Scientist: What is the starting design, and how does it sit?

Colleague: It is a 63-residue minibinder against a DUF7341 domain-containing protein from Leifsonia xyli subsp. xyli.

The target sequence is: MTDTDPLLAAVETLTKPVVGIAQKNEKTGRWERVHEVRQDPLLTQMREAVWPSGESNDGSALSASERMPLDSHMLIEYAKIATQITSWAATAGVKPSRNPITDLNTWYRAVHRDRDFDPGWAIRQLNGWAHHMRRLLAKPKSFIIEAACPICGTTQWGDRIHGGGMYPIKIEYVLDEDGRTPKDLSALCQFCKTVWDGRDSVMELHDELTEKGSLST

The starting binder is: MRKPLSEDLQWILFLRIKYAYRASGKLDPEQLKEIKKDFSDEDLREVFEIIEKNPEMKKQVYG

Backbone model:
């Protein structure tokens, strides 16, 4: 990392699949560098989430055409990023390909030696894209609480067969990359679409509902 | 050494346990499997100990 320029480091957060990590050899007590294949590059992970491989269609519940409409939010966000990468490549005089990883790497080779190129804005965009993609891929966790909505009064919403809770309010959160820091805490009434945004609002809502005691229909 | 549960994470885990248990009157194995994707056995033990020491929390979870 310290030997890599900051622009290349930002590109590699999107394009690289493998990390070198320090691991202690228990027999010698020495630190050794081990290369692990951790996961596909972020850009590949996003593409696979938008367009799952067709070779997995062996009678499973997954249908490429139905999964594509269900992934429309990820499609839009991926398309925005891929379009920006194509535009960057074109602005740098690079013929775009159909592969954003290739285009981004070729773009880097075209611009990193240009003394007039200021990488600061590009670094922020690349890191922002990486952060945004990690959040989309992490998919928030959720659970239903056993309470009527205090706004609309609804006690039952959805059907039991498709995993709709009988109660309308769900709490959502995301765990940070360390797996130990919750963020983006929110609650939503799925019937009236009222949103409680943020830790304090969600905790206050739940305290009110629990303070009212026994939860009946 | 593993990081201890923060107050916010304790609160989240407590709620996940509470509402998983209340849905069926026992901790459904499928829901426990989902919880264990994010929480270790030590995390669960820590929160169950908190529940068992607090009569109000026991009432919320077990009825």
């Amino acid at each position: 990392m310290t030997d890599t320029d900051p622009l290349l480091a930002a590109v590699e957060t999107l394009t690289k699949p493998v990390v070198g990590i320090a691991q202690k050899n228990e027999k010698t007590g020495r630190w050794e560098r081990v290369h692990e294949v951790r996961q596909d590059p972020l850009l590949t992970q996003m593409r696979e989430a938008v367009w799952p491989s067709g070779e997995s269609n062996d009678g499973s519940a997954l249908s490429a055409s139905e999964r594509m409409p269900l992934d429309s939010h990820m499609l839009i966000e991926y398309a925005k990023i891929a379009t920006q990468i194509t535009s960057w490549a074109a602005t740098a005089g690079v013929k775009p390909s159909r592969n954003p990883i290739t285009d981004l790497n070729t773009w880097y080779r075209a611009v990193h030696r240009d003394r007039d190129f200021d990488p600061g804005w590009a670094i922020r965009q690349l890191n922002g894209w990486a952060h945004h993609m990690r959040r989309l891929l992490a998919k928030p966790k959720s659970f239903i609480i056993e309470a009527a909505c205090p706004i609309c009064g609804t006690t039952q919403w959805g059907d039991r067969i498709h995993g709709g809770g009988m109660y309308p309010i769900k709490i959502e959160y995301v765990l940070d990359e360390d797996g130990r820091t919750p963020k983006d805490l929110s609650a939503l009434c799925q019937f009236c679409k009222t949103v409680w945004d943020g830790r304090d609002s969600v905790m206050e809502l739940h305290d009110e509902l629990t303070e009212k005691g026994s939860l009946s229909t | 050494m593993r990081k201890p549960l923060s107050e916010d994470l304790q609160w989240i885990l407590f709620l996940r346990i509470k509402y998983a248990y209340r849905a069926s009157g026992k901790l459904d194995p499928e829901q426990l499997k989902e919880i264990k994707k994010d929480f270790s056995d030590e995390d669960l033990r820590e929160v169950f100990e908190i529940i068992e020491k607090n009569p109000e929390m026991k009432k919320q979870v077990y009825g």

Every structure and outcome here comes from computation, not measurement. The binder's first helix lays W11, I12, L15 and Y19 across a target surface that includes F143, Y173, P182 and H206. Binder K3, D8, D38 and D43 form salt bridges with target D178, R199, K141 and R180, respectively.

Scientist: What happens with K to I at position 3 and L to P at position 5?

Colleague: The modelled interaction gets stronger, and this becomes the template, the design that further swaps build on. I3 gives up the salt bridge to target D178 but keeps its backbone hydrogen bond to R180 and now rests against that arginine. So does P5, where leucine only grazed it. Binder S6 gains hydrogen bonds to the R180 backbone. Proline may stiffen this loop usefully, though the two swaps share the credit.

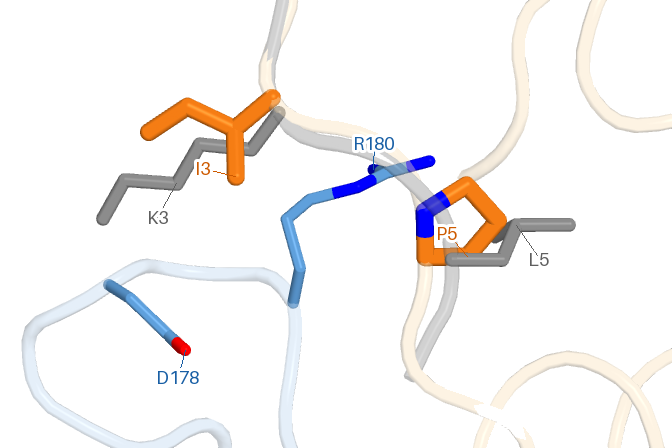
Binder K to I at position 3 and L to P at position 5 near target D178 and R180, with old side chains gray, new ones orange and target residues blue. Dashes in these pictures mark polar contacts in a single prediction; only those that persist from model to model count as bonds in the text.

Scientist: And L to I at position 9 with K to H at position 18?

Colleague: Predicted affinity falls sharply. L9 nestles among target Y173, L175, R180 and P182, while isoleucine, which branches nearer the backbone, keeps only P182. H18 loses lysine's hydrogen bond to target T210, and the binder shifts.

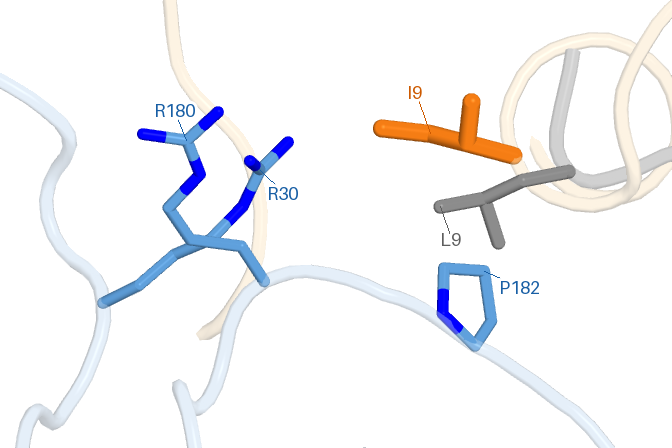
L to I at position 9, with target R180 and P182.

Scientist: What about L to S at position 9 and R to D at position 16?

Colleague: That is computed to be highly unfavorable, and no reliable pose emerges. Serine probably cannot fill leucine's space, while aspartate replaces the long side chain lying on target F143.

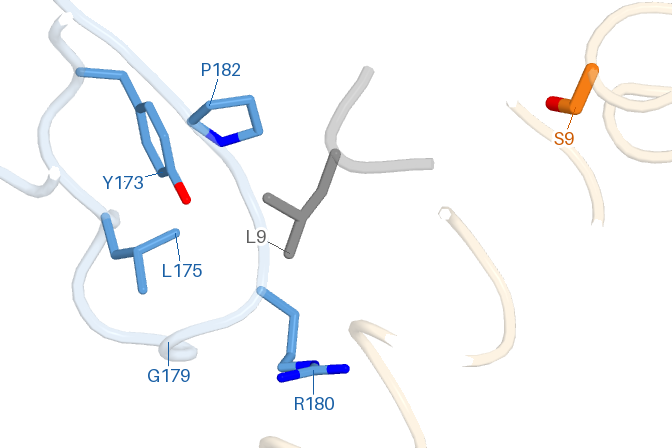
L to S at position 9, overlaid on the template's pose by target Y173, L175, R180 and P182.

Scientist: How do Y to F at position 19 and D to T at position 28 fare?

Colleague: The variant is predicted to bind more tightly and becomes the template. Without the hydroxyl, the ring loses its hydrogen bond to target H206 but packs against it, along with E146, A147 and L209. Binder K18 now hydrogen-bonds to H206 instead. Position 28 has no lasting target contact either way, so F19 is the likelier cause, though it isn't isolated.

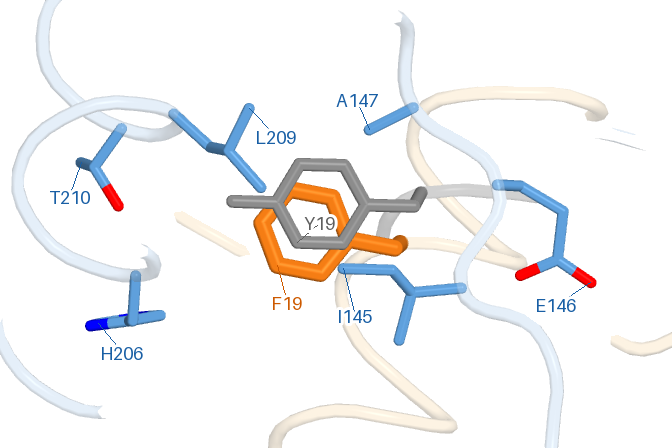
Y to F at position 19, with target E146, A147, H206 and L209.

Scientist: Suppose we take I to Y at position 3 and I to M at position 12?

Colleague: The modelled interaction gets much weaker. Y3 leaves target R180 for a backbone hydrogen bond with R199, and binder P5 and S6 lose R180 contacts too. Flexible M12 keeps target Y173 but trades F143 and P182 for L185.

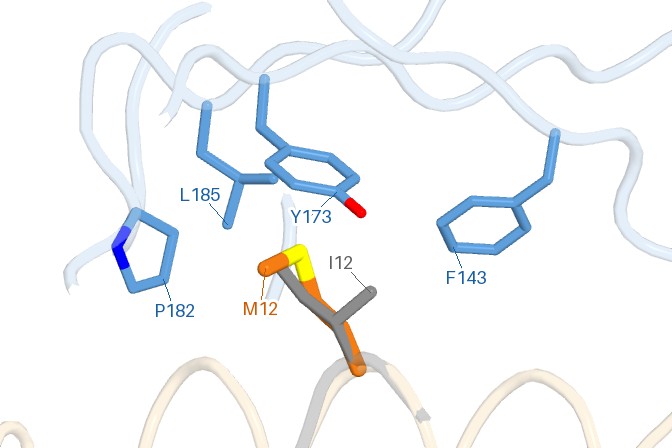
I to M at position 12, with target F143, Y173, P182 and L185.

Scientist: What of R to Q at position 16 and Q to Y at position 60?

Colleague: Predicted affinity falls. Q16 still lies on target F143, and Y60 finds no stable contact where glutamine only brushed H206 and T210. The binder shifts, W11 losing its packing on target H206, but these contacts don't reveal why.

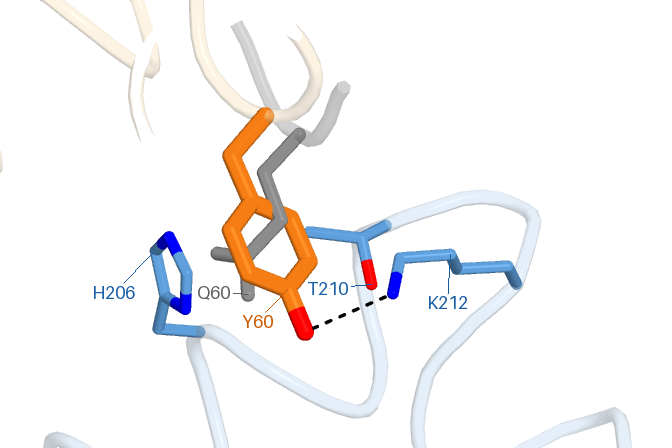
Q to Y at position 60, with target H206 and T210.

Scientist: And D to R at position 8 with Q to H at position 31?

Colleague: The pair is predicted to be very harmful. D8 forms a salt bridge with target R199, which an arginine would tend to repel, and R8 merely skims P182. H31 keeps the hydrogen bond to target E146, so the charge reversal is the main suspect.

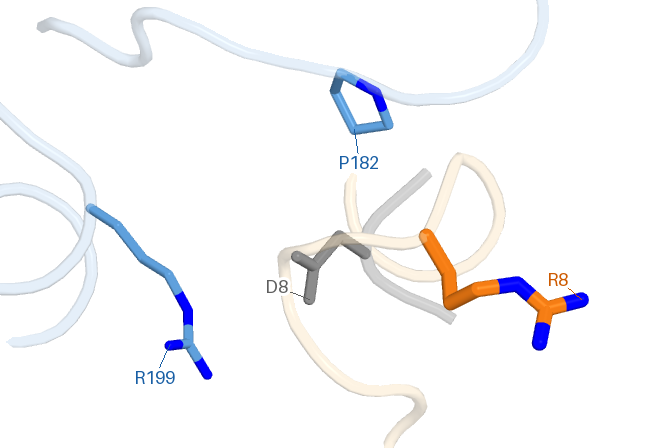
D to R at position 8, with target P182 and R199.

Scientist: Where does W to S at position 11 with D to W at position 38 lead?

Colleague: To a steep fall in predicted affinity, with no dependable pose. Serine removes the broad ring covering target V202, M203 and H206, and W38 cannot replace aspartate's salt bridge to target K141. Either loss could matter.

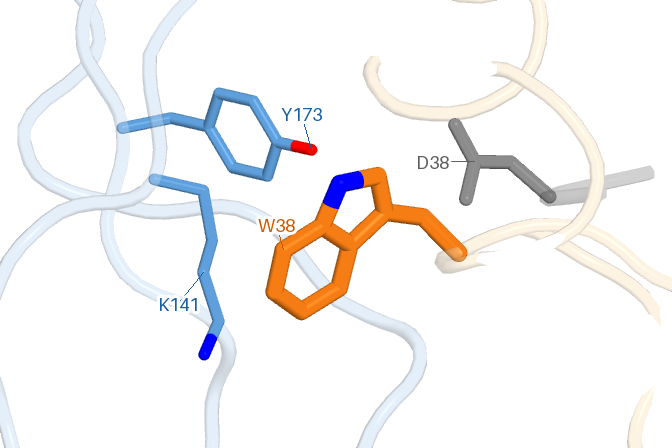
D to W at position 38, with target K141 and Y173.

Scientist: How about S to G at position 6 and L to E at position 15?

Colleague: That design is predicted to bind far more weakly. G6 loses serine's hydrogen bonds to target R180, perhaps because the loop loosens. E15 adds F143 packing and a hydrogen bond to leucine's contact with target H206, but brings a charge into largely nonpolar surroundings. The pose also moves.

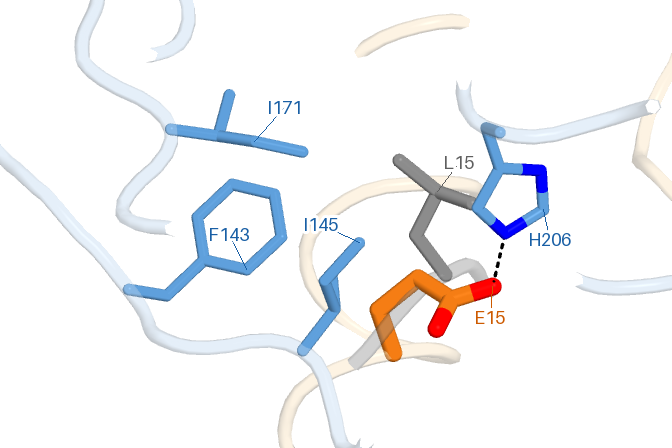
L to E at position 15, with target F143 and H206.

Scientist: What does I to K at position 3 with F to Y at position 19 do?

Colleague: These two reversions are computed to be strongly unfavorable. Y19 regains its hydrogen bond to target H206, but K3 holds no lasting contact, and binder P5 and S6 lose R180 contacts. That points toward the loop, without proving it.

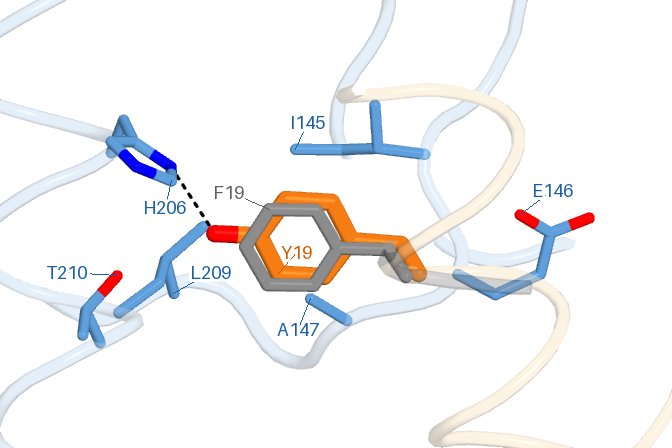
F to Y at position 19, with target I145, E146, H206 and L209.

Scientist: And a round with P to L at position 5 and L to M at position 15?

Colleague: The modelled interaction gets weaker. M15 keeps target H206 and adds I145, and L5 still touches R180. However, binder S6 loses its backbone-to-backbone hydrogen bond with R180 and its packing on T181, consistent with proline shaping the loop.

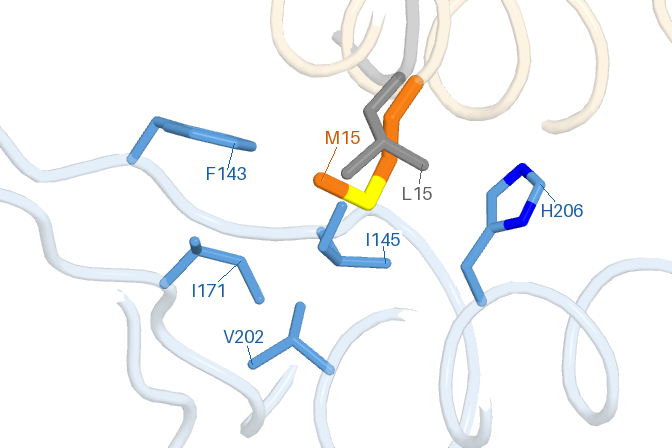
L to M at position 15, with target I145 and H206.

Scientist: What about L to Y at position 9 and Q to R at position 31?

Colleague: Predicted affinity drops a long way. R31 turns a hydrogen bond with target E146 into a salt bridge, but Y9 loses leucine's contacts with Y173 and L175, and the binder shifts. Smaller, differently branched and larger residues at position 9 all suggest a space suited to leucine, though each comes with another swap.

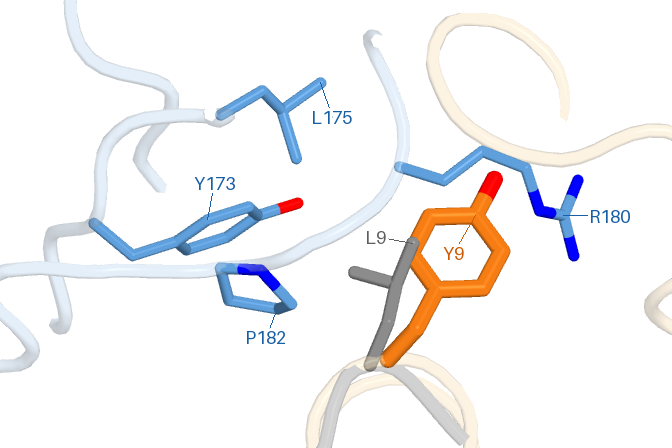
L to Y at position 9, with target Y173, L175, R180 and P182.

Scientist: How does F to K at position 19 with F to Y at position 39 turn out?

Colleague: It is predicted to be very harmful, leaving no trustworthy pose. Lysine probably cannot replace a flat ring against target A147, H206 and L209. Binder F39 hardly reaches target Y173, although its swap could affect the fold.

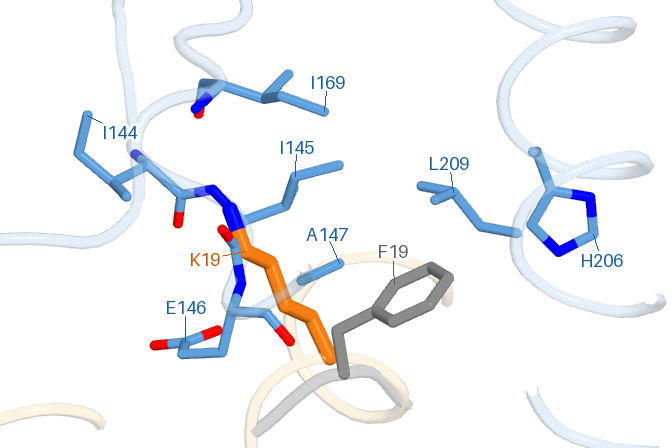
F to K at position 19, overlaid on the template's pose by target A147, H206 and L209.

Scientist: And D to Y at position 8 with Q to T at position 31?

Colleague: The modelled interaction weakens greatly. Y8 lies against target R199 but cannot form a salt bridge, and the shorter T31 loses the hydrogen bond to target E146. Both replacements at position 8 remove a negative charge that R199 seems to favor.

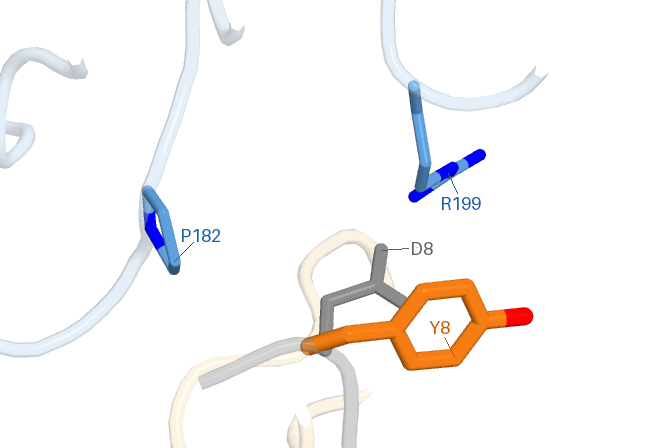
D to Y at position 8, with target P182 and R199.

Scientist: What comes of S to N at position 6 and A to E at position 23?

Colleague: The variant is predicted to bind much more weakly. N6 loses serine's hold on target R180 and T181, and binder I3 leaves R180 too. E23 gains a hydrogen bond to target Y167 but puts a negative charge against E146, where alanine was neutral.

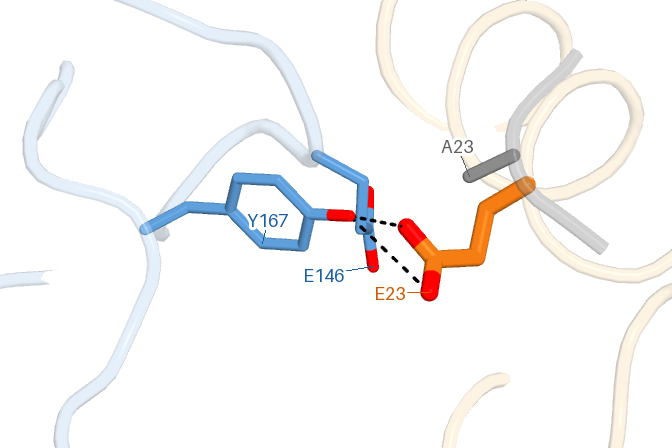
A to E at position 23, with target E146 and Y167.

Scientist: How about P to D at position 4 and S to H at position 6?

Colleague: Predicted affinity falls. P4 only brushes target R180, and D4 has no lasting contact. Bulky H6 loses the hydrogen bonds to R180, as glycine and asparagine do, which suggests serine's small hydroxyl side chain suits this spot.

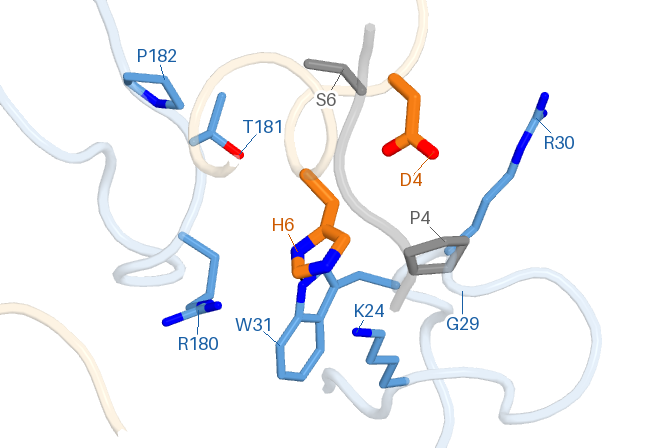
P to D at position 4 and S to H at position 6, with target R180, T181 and P182.

Scientist: And F to Y at position 19 with A to K at position 20?

Colleague: The pair is predicted to be harmless but brings no clear gain, so the template stays. Y19 hydrogen-bonds to target H206. Where alanine only grazes E146, K20 forms a salt bridge and also hydrogen-bonds to the I144 backbone. Meanwhile binder K18 and Q31 lose hydrogen bonds to H206 and E146, so the changes may offset each other.

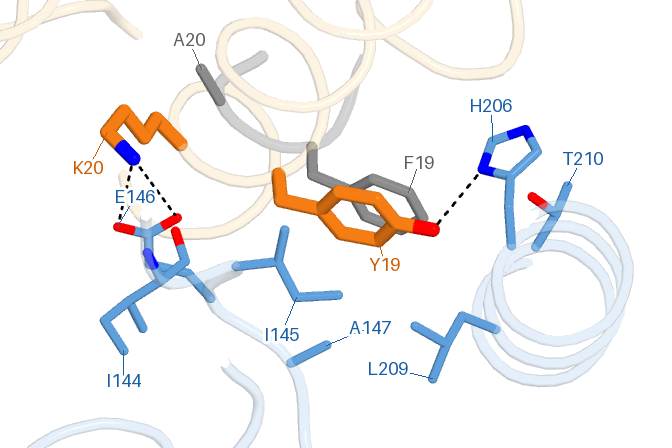
F to Y at position 19 and A to K at position 20, with target I144, E146 and H206.

Scientist: Which design comes out best overall?

Colleague: The one carrying I3, P5, F19 and T28. It has a confidently modelled interface and is predicted to bind far more tightly than the start.

Its sequence is: MRIPPSEDLQWILFLRIKFAYRASGKLTPEQLKEIKKDFSDEDLREVFEIIEKNPEMKKQVYG

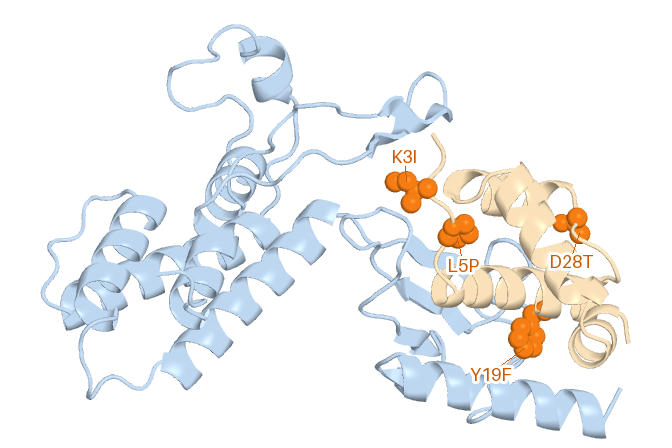
The final complex, with the target pale blue, the binder pale orange and side chains that differ from the start as orange spheres.

Scientist: So what does this target want from a binder?

Colleague: The predictions favor a loop of I3, P5 and S6 holding target R180 through packing and backbone hydrogen bonds. Many designs with much weaker predicted binding lose that hold, even after swaps elsewhere. Along the first helix they favor leucine at 9, a broad tryptophan at 11, nonpolar I12 and L15, and an aromatic ring at 19, together covering target F143, Y173, P182 and H206. Acidic binder residues at 8, 38 and 43 pair with target R199, K141 and R180.

Since the swaps come in pairs, individual preferences remain inferences. The predictions argue against replacing S6, reshaping L9, shrinking W11, removing the negative charge at 8, or putting a charge at 15 or 19, and an added polar contact does not reliably make up for disturbed packing.